Mutating a minibinder against a bacterial isochorismatase-like domain-containing protein

Target sequence: MQNKSLVVIDIQNDITKNYKEIIDNVNRAIDWAVENEIHVVYIRHYNLSDGTRTFKPNTRGSELVPDMKLVSTNIFEKSKGNALTSEDFADFIRKNNISEFYIAGADAIACVKSTVYNMCKNNYKVTVI

Starting minibinder sequence: MTRYRALSDDFSDVVAVEDEDGDFSLAPSSGADRLSGLTVILAVASSDDRDEVELVVRLPDGQLRLVTFKRIR

Structure prediction before any mutation:
Amino acid sequence: MQNKSLVVIDIQNDITKNYKEIIDNVNRAIDWAVENEIHVVYIRHYNLSDGTRTFKPNTRGSELVPDMKLVSTNIFEKSKGNALTSEDFADFIRKNNISEFYIAGADAIACVKSTVYNMCKNNYKVTVI
Amino acid sequence: MTRYRALSDDFSDVVAVEDEDGDFSLAPSSGADRLSGLTVILAVASSDDRDEVELVVRLPDGQLRLVTFKRIR
């Protein structure tokens, strides 16, 4: 395994329209990562506020989409936009000496923007595919 | 419109332009006539007076760069 990780961010049943194209693109990125011995990580977002309608814990909306390939058990949860706030993801990064991230999925959502900004700020090499 | 020049030599041929809605885009500088295919992913103000801004810039190959831009008077 290389010191690199594909990070699949928030590809859960509550994602908005165009999810078929998003899932197809993500599945291609996953196949590429496996072929190149790059770690595959899945980030699940949970909204913890009582007033939210999406990504609620213990709902179908918060589950990973069934059409997405699951090739690893590296599934880490977050409740904030920046995925680096997930302690389990941070532990994975440290344990595996990750220095480079590839980001797959919807590129316009706030969680992806917050995550890539913080990855760049912390001197990780980041590529969006 | 407010204009910003990169503090990095790598981006000396582009200028960041902030429109009235606060949205950032990149344009060629007056000293460089080529467009390098760069896009802005997001902007973060790095000072209270908007003298500097950090942009996450996407390169043509998908690599991201965090670049600080300074306001042009």

Every structure and binding outcome here comes from computer prediction, not from measurement.

In silico, Gln63Ser with Leu64Ala should leave affinity for the target about the same as that of the starting design, the first baseline. Binder Gln63 rests against target Lys125, whereas serine only grazes target Val126 and Thr127. Binder Leu64, on the same strand, lies against target Val116, Val126 and Val128. Alanine reaches only Val126 but keeps the backbone hydrogen bond to it. A new hydrogen bond from binder Arg58 to the backbone of target Val128 may offset the lost packing. Neither mutation is kept.

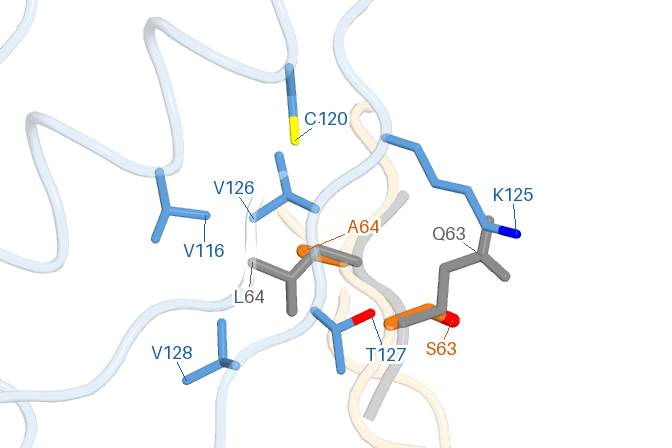
Gln63Ser and Leu64Ala near target Val116, Lys125, Val126 and Val128, with old side chains gray, new ones orange and target residues blue. Throughout, dashed lines are the polar contacts of just the one model drawn; the text follows the consensus of the predictions, so the two can differ.

Introducing Glu54Asp into the binder lowers its predicted affinity. From its strand, binder Glu54 hydrogen bonds to Tyr117 and forms a salt bridge with Lys121, both on a target helix. Aspartate has the same charge but is one methylene shorter, and here it only brushes Tyr117, which suggests that reach matters. Glutamate stays.

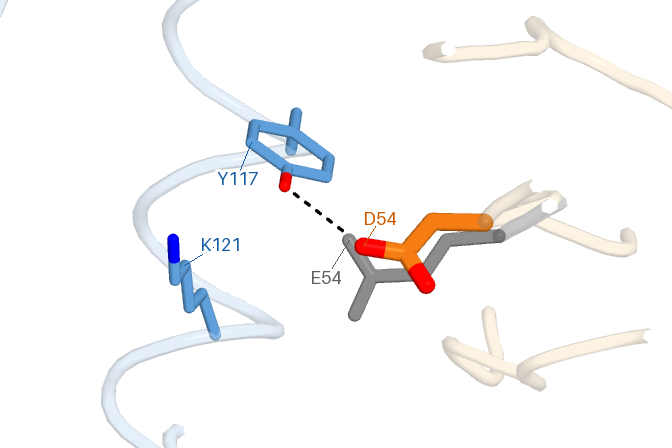
Glu54Asp with target Tyr117 and Lys121.

With Leu42Met and Glu54Ile, the binder's modelled hold on the target loosens sharply. In the baseline, binder Leu42 sits against target Lys113 and Tyr117. The variant cannot be placed reliably, so its contacts are unknown. Isoleucine cannot form the polar bonds of glutamate, a plausible cause, but the methionine may contribute too. Both are dropped.

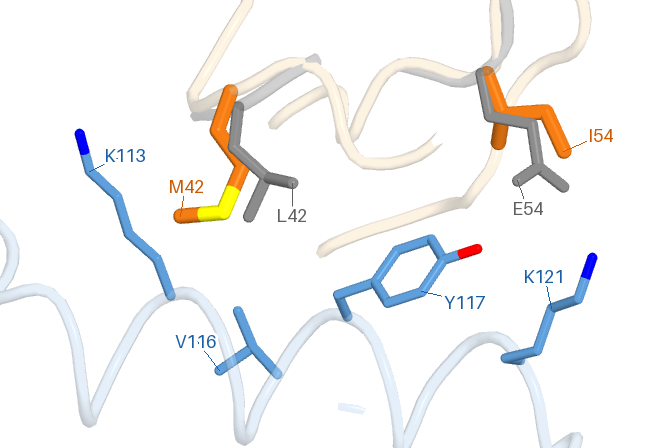
Leu42Met and Glu54Ile, overlaid on the baseline's pose, with target Lys113, Val116, Tyr117 and Lys121.

In silico, Ile41Val should lower affinity greatly. Binder Ile41, a strand residue, has only a glancing contact with target Lys113, yet removing one methyl group leaves the binding pose uncertain. So faint a contact does not explain the loss, though isoleucine might support the binder's own fold. Ile41 stays.

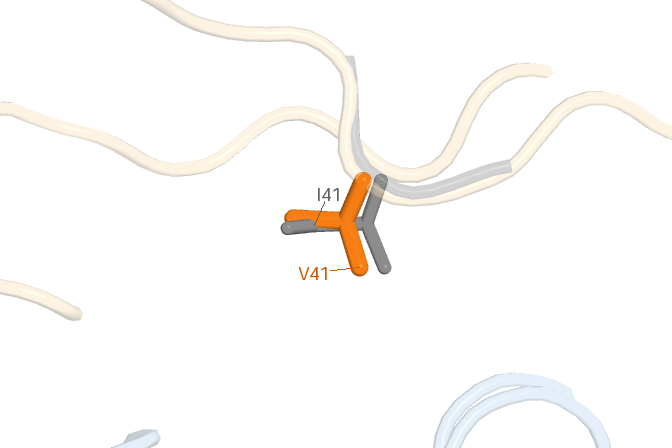
Ile41Val, with no target residue close enough to draw.

Introducing Ser47Asp raises the binder's predicted affinity. Position 47 lies in a binder loop, and neither side chain makes lasting contact with the target. The added negative charge could affect the loop's shape or long-range electrostatics, but the contacts offer no explanation. This design becomes the baseline.

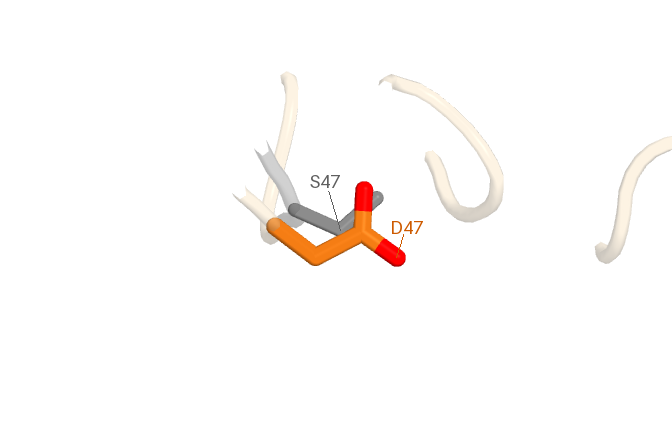
Ser47Asp, with no target residue near enough to show.

With Asp33Phe and Gln63Glu, the predicted hold is essentially unchanged. Binder loop position 33 stays clear of the interface with either residue. Binder Glu63 leans on target Lys125 as glutamine does, and no salt bridge appears despite the opposite charges. The baseline keeps Asp33 and Gln63.

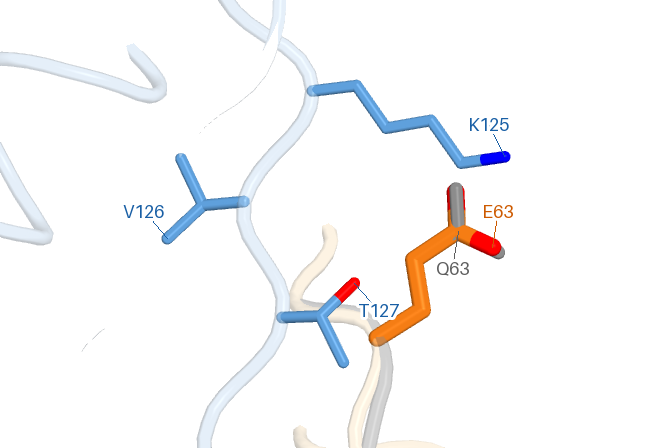
Gln63Glu with target Lys125, Val126 and Thr127.

In silico, Glu20Ala should not appreciably alter affinity. This binder loop position has no regular contact with the target before or after, so its charge appears dispensable for binding. The mutation is not carried forward.

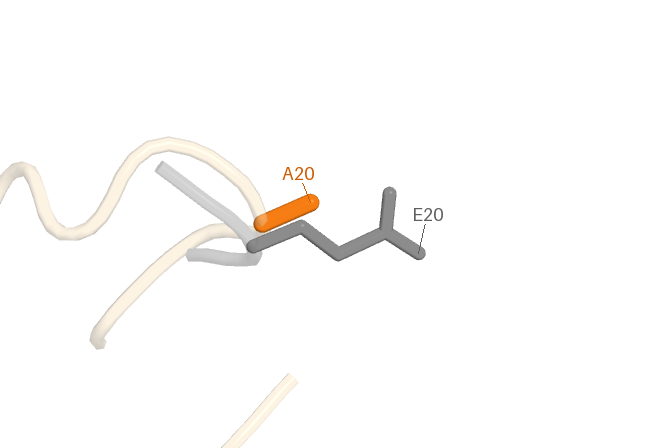
Glu20Ala, with no target residue within drawing range.

Introducing Glu54Asp together with Thr68Glu lowers predicted affinity. Binder strand position 68 engages the target with neither side chain. This time binder Asp54 keeps both the hydrogen bond to target Tyr117 and the salt bridge to target Lys121, but it lacks the packing against Tyr117 that glutamate shows in this baseline. The shorter side chain may fit less well even when its bonds form, although an effect of Glu68 cannot be excluded. Both are set aside.

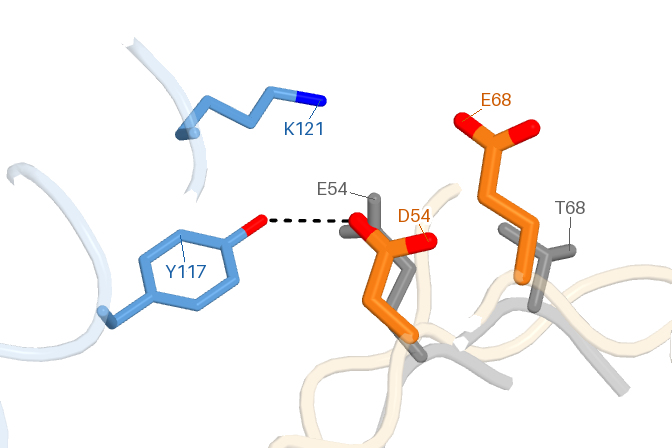
Glu54Asp and Thr68Glu with target Tyr117 and Lys121.

With Leu64Gly, the computed hold loosens greatly. The backbone hydrogen bond to target Val126 survives, but the packing against target Val116, Val126 and Val128 is gone. Binder Arg58 again bonds to the backbone of target Val128, so that bond is no guarantee of rescue. Alanine, tolerated earlier alongside Ser63, still offers a methyl group. Glycine offers none and may also make the strand too flexible. Leu64 stays.

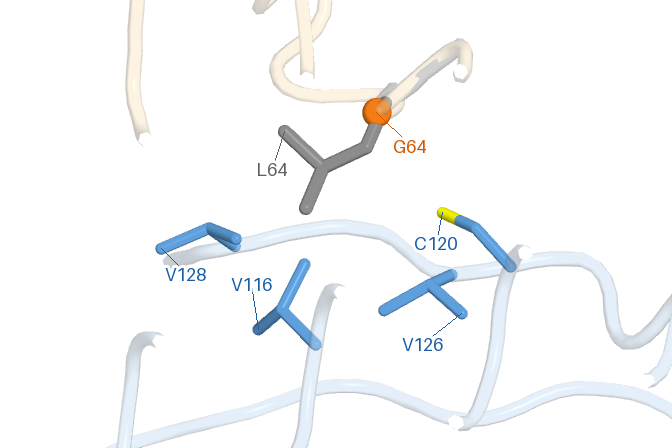
Leu64Gly with target Val116, Cys120, Val126 and Val128.

In silico, Leu64His should lower affinity by a wide margin. No dependable pose emerges to compare with leucine's contacts. A rigid, polar imidazole ring is probably a poor match for the target's nonpolar valine patch, so bulk alone does not seem to serve here. The baseline is unchanged.

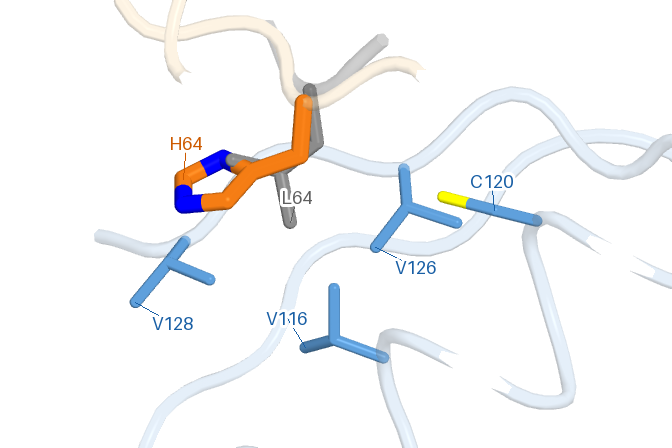
Leu64His with target Val116, Cys120, Val126 and Val128.

Introducing Phe24Trp and Leu55Ile raises predicted affinity. Both sit on binder strands, and neither position makes sustained contact with the target before or after. A larger aromatic ring and a strand-favoring isoleucine might steady the sheet that presents Glu54, but that is conjecture, and their effects cannot be separated. Both join Asp47 in the baseline.

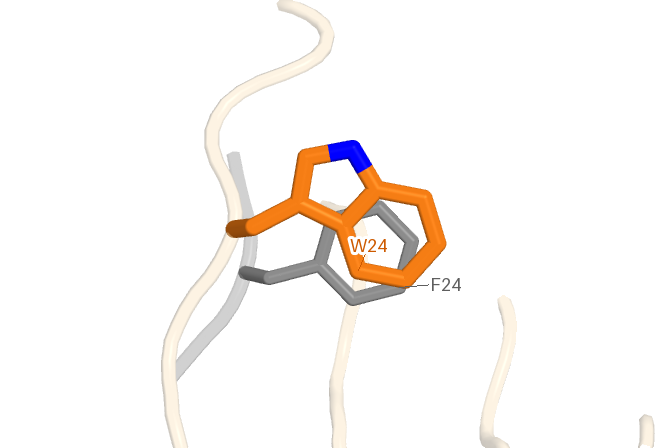
Phe24Trp, with no target residue close enough to draw.

With Glu54Asp alone on this new baseline, the modelled hold loosens. Binder Asp54 loses the hydrogen bond to target Tyr117 and the salt bridge to target Lys121, merely skimming the tyrosine. Binder Arg58 also loses a contact with target Val128. The preference for the longer acid persists, and Glu54 is retained.

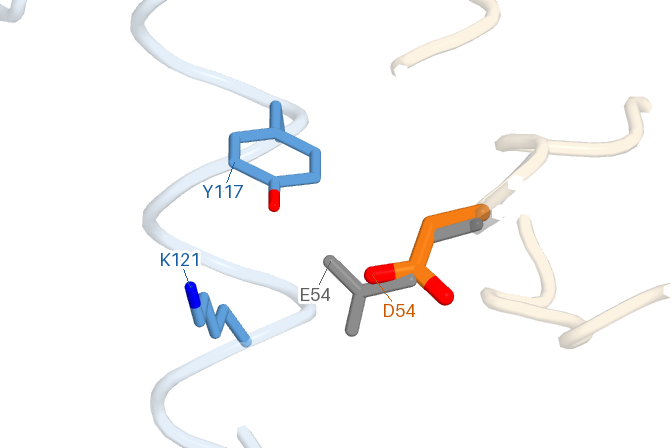
Glu54Asp with target Tyr117 and Lys121.

In silico, Glu54Leu should lower affinity steeply. Leucine at this binder position makes only a faint contact with target Tyr117 and has no group to bond with it or with target Lys121. It fares worse than aspartate, suggesting that the carboxylate matters as well as the length. It is not kept.

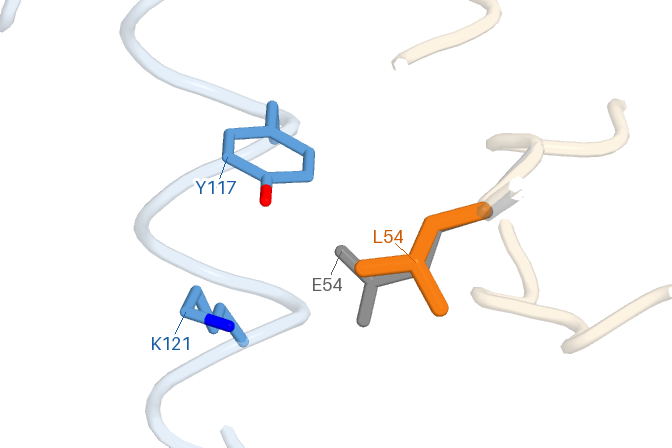
Glu54Leu with target Tyr117 and Lys121.

Introducing Leu42Ala and Ser46Leu raises predicted affinity. Binder Leu42 rests on target Tyr117 in this baseline, while alanine only just reaches target Lys113 and Tyr117. Binder loop position 46 stays off the interface with either residue. Elsewhere, binder Glu54 gains packing against target Lys121, and binder Arg58 loses its contact with target Val128. A smaller residue at 42 may let Glu54 settle closer to the helix, but neither mutation is tested alone. Both enter the baseline.

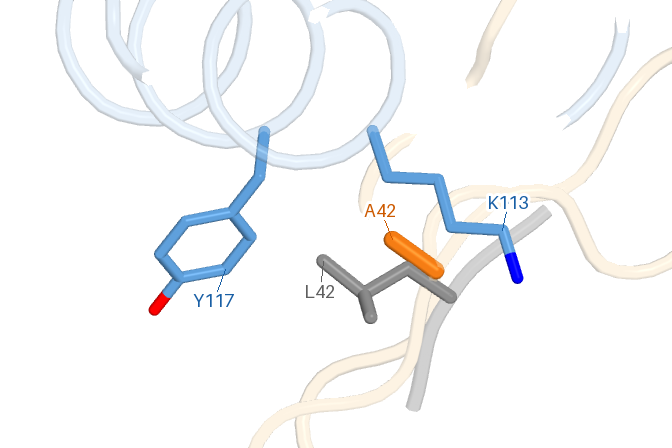
Leu42Ala with target Lys113 and Tyr117.

With Leu64Val and Leu66Ile, the predicted hold loosens. Binder Val64 keeps the backbone hydrogen bond to target Val126 and the packing against Val126 and Val128, but no longer reaches Val116 and Cys120 on the target helix. Binder Ile66 meets target Tyr117, Cys120 and Lys121 just as leucine does. New contacts from binder Ile41 to target Val116 and Val128, and from binder Arg58 to the Val128 backbone, do not make up the difference. Since the smaller alanine is tolerated at 64 in an earlier design, lost reach may not be the whole cause, and branching near the backbone at either position could spoil the fit. Both leucines stay.

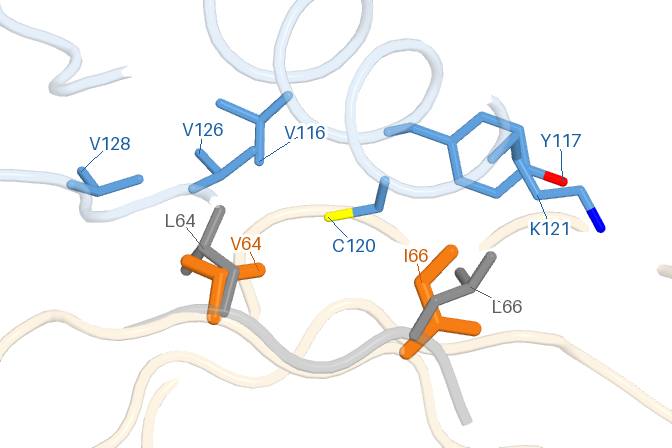
Leu64Val and Leu66Ile with target Val116, Tyr117, Cys120, Lys121, Val126 and Val128.

In silico, Asp61Ser should leave affinity much as it is. Either residue in this binder loop only grazes target Thr127, so the charge seems to contribute little. The mutation is not adopted.

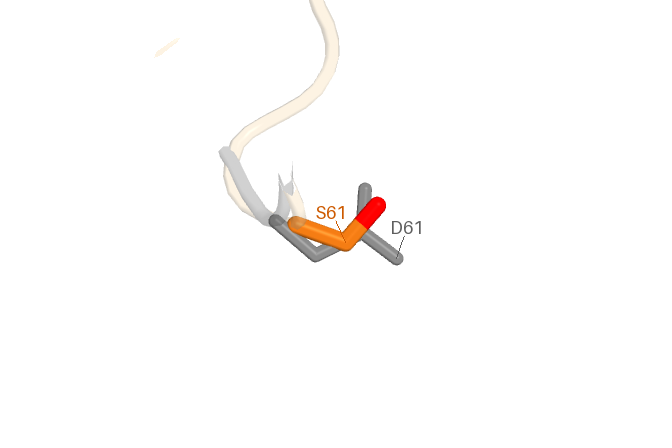
Asp61Ser, with no target residue near enough to show.

The best design overall carries Phe24Trp, Leu42Ala, Ser46Leu, Ser47Asp and Leu55Ile. Its interface is modelled with confidence, and it is predicted to bind far better than the starting design.

Final minibinder sequence: MTRYRALSDDFSDVVAVEDEDGDWSLAPSSGADRLSGLTVIAAVALDDDRDEVEIVVRLPDGQLRLVTFKRIR

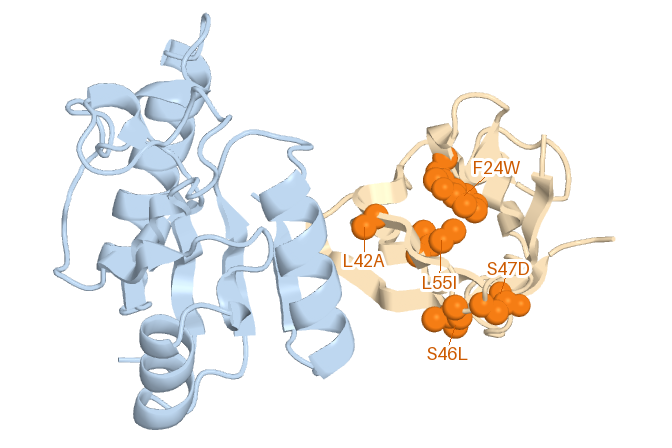
The whole final complex, with the target pale blue, the binder pale orange and side chains that differ from the start as orange spheres.

The predictions favor a binder that pairs with the target's strand while covering the adjacent helix. Binder Gly62 and Leu64 make backbone hydrogen bonds to target Val128 and Val126, respectively. Leucine at 64 also fills the nonpolar patch of target Val116, Cys120, Val126 and Val128. Binder Leu66 covers target Tyr117, Cys120 and Lys121, while binder Val44 and Val56 add nonpolar contact with Tyr117, although these valines and Gly62 are never varied. Binder position 54 favors glutamate, with the length and charge to engage both target Tyr117 and Lys121.

In the binder, the predictions argue against a shorter acid or a hydrophobic residue at 54, glycine or histidine at 64, valine at 64 combined with isoleucine at 66, and valine at 41. Positions 20, 33, 61 and 63 appear tolerant of the substitutions tried. The predicted gains come from designs that keep Glu54, Leu64 and Leu66 and change residues at the rim of the interface or away from it, for reasons the contacts largely leave open.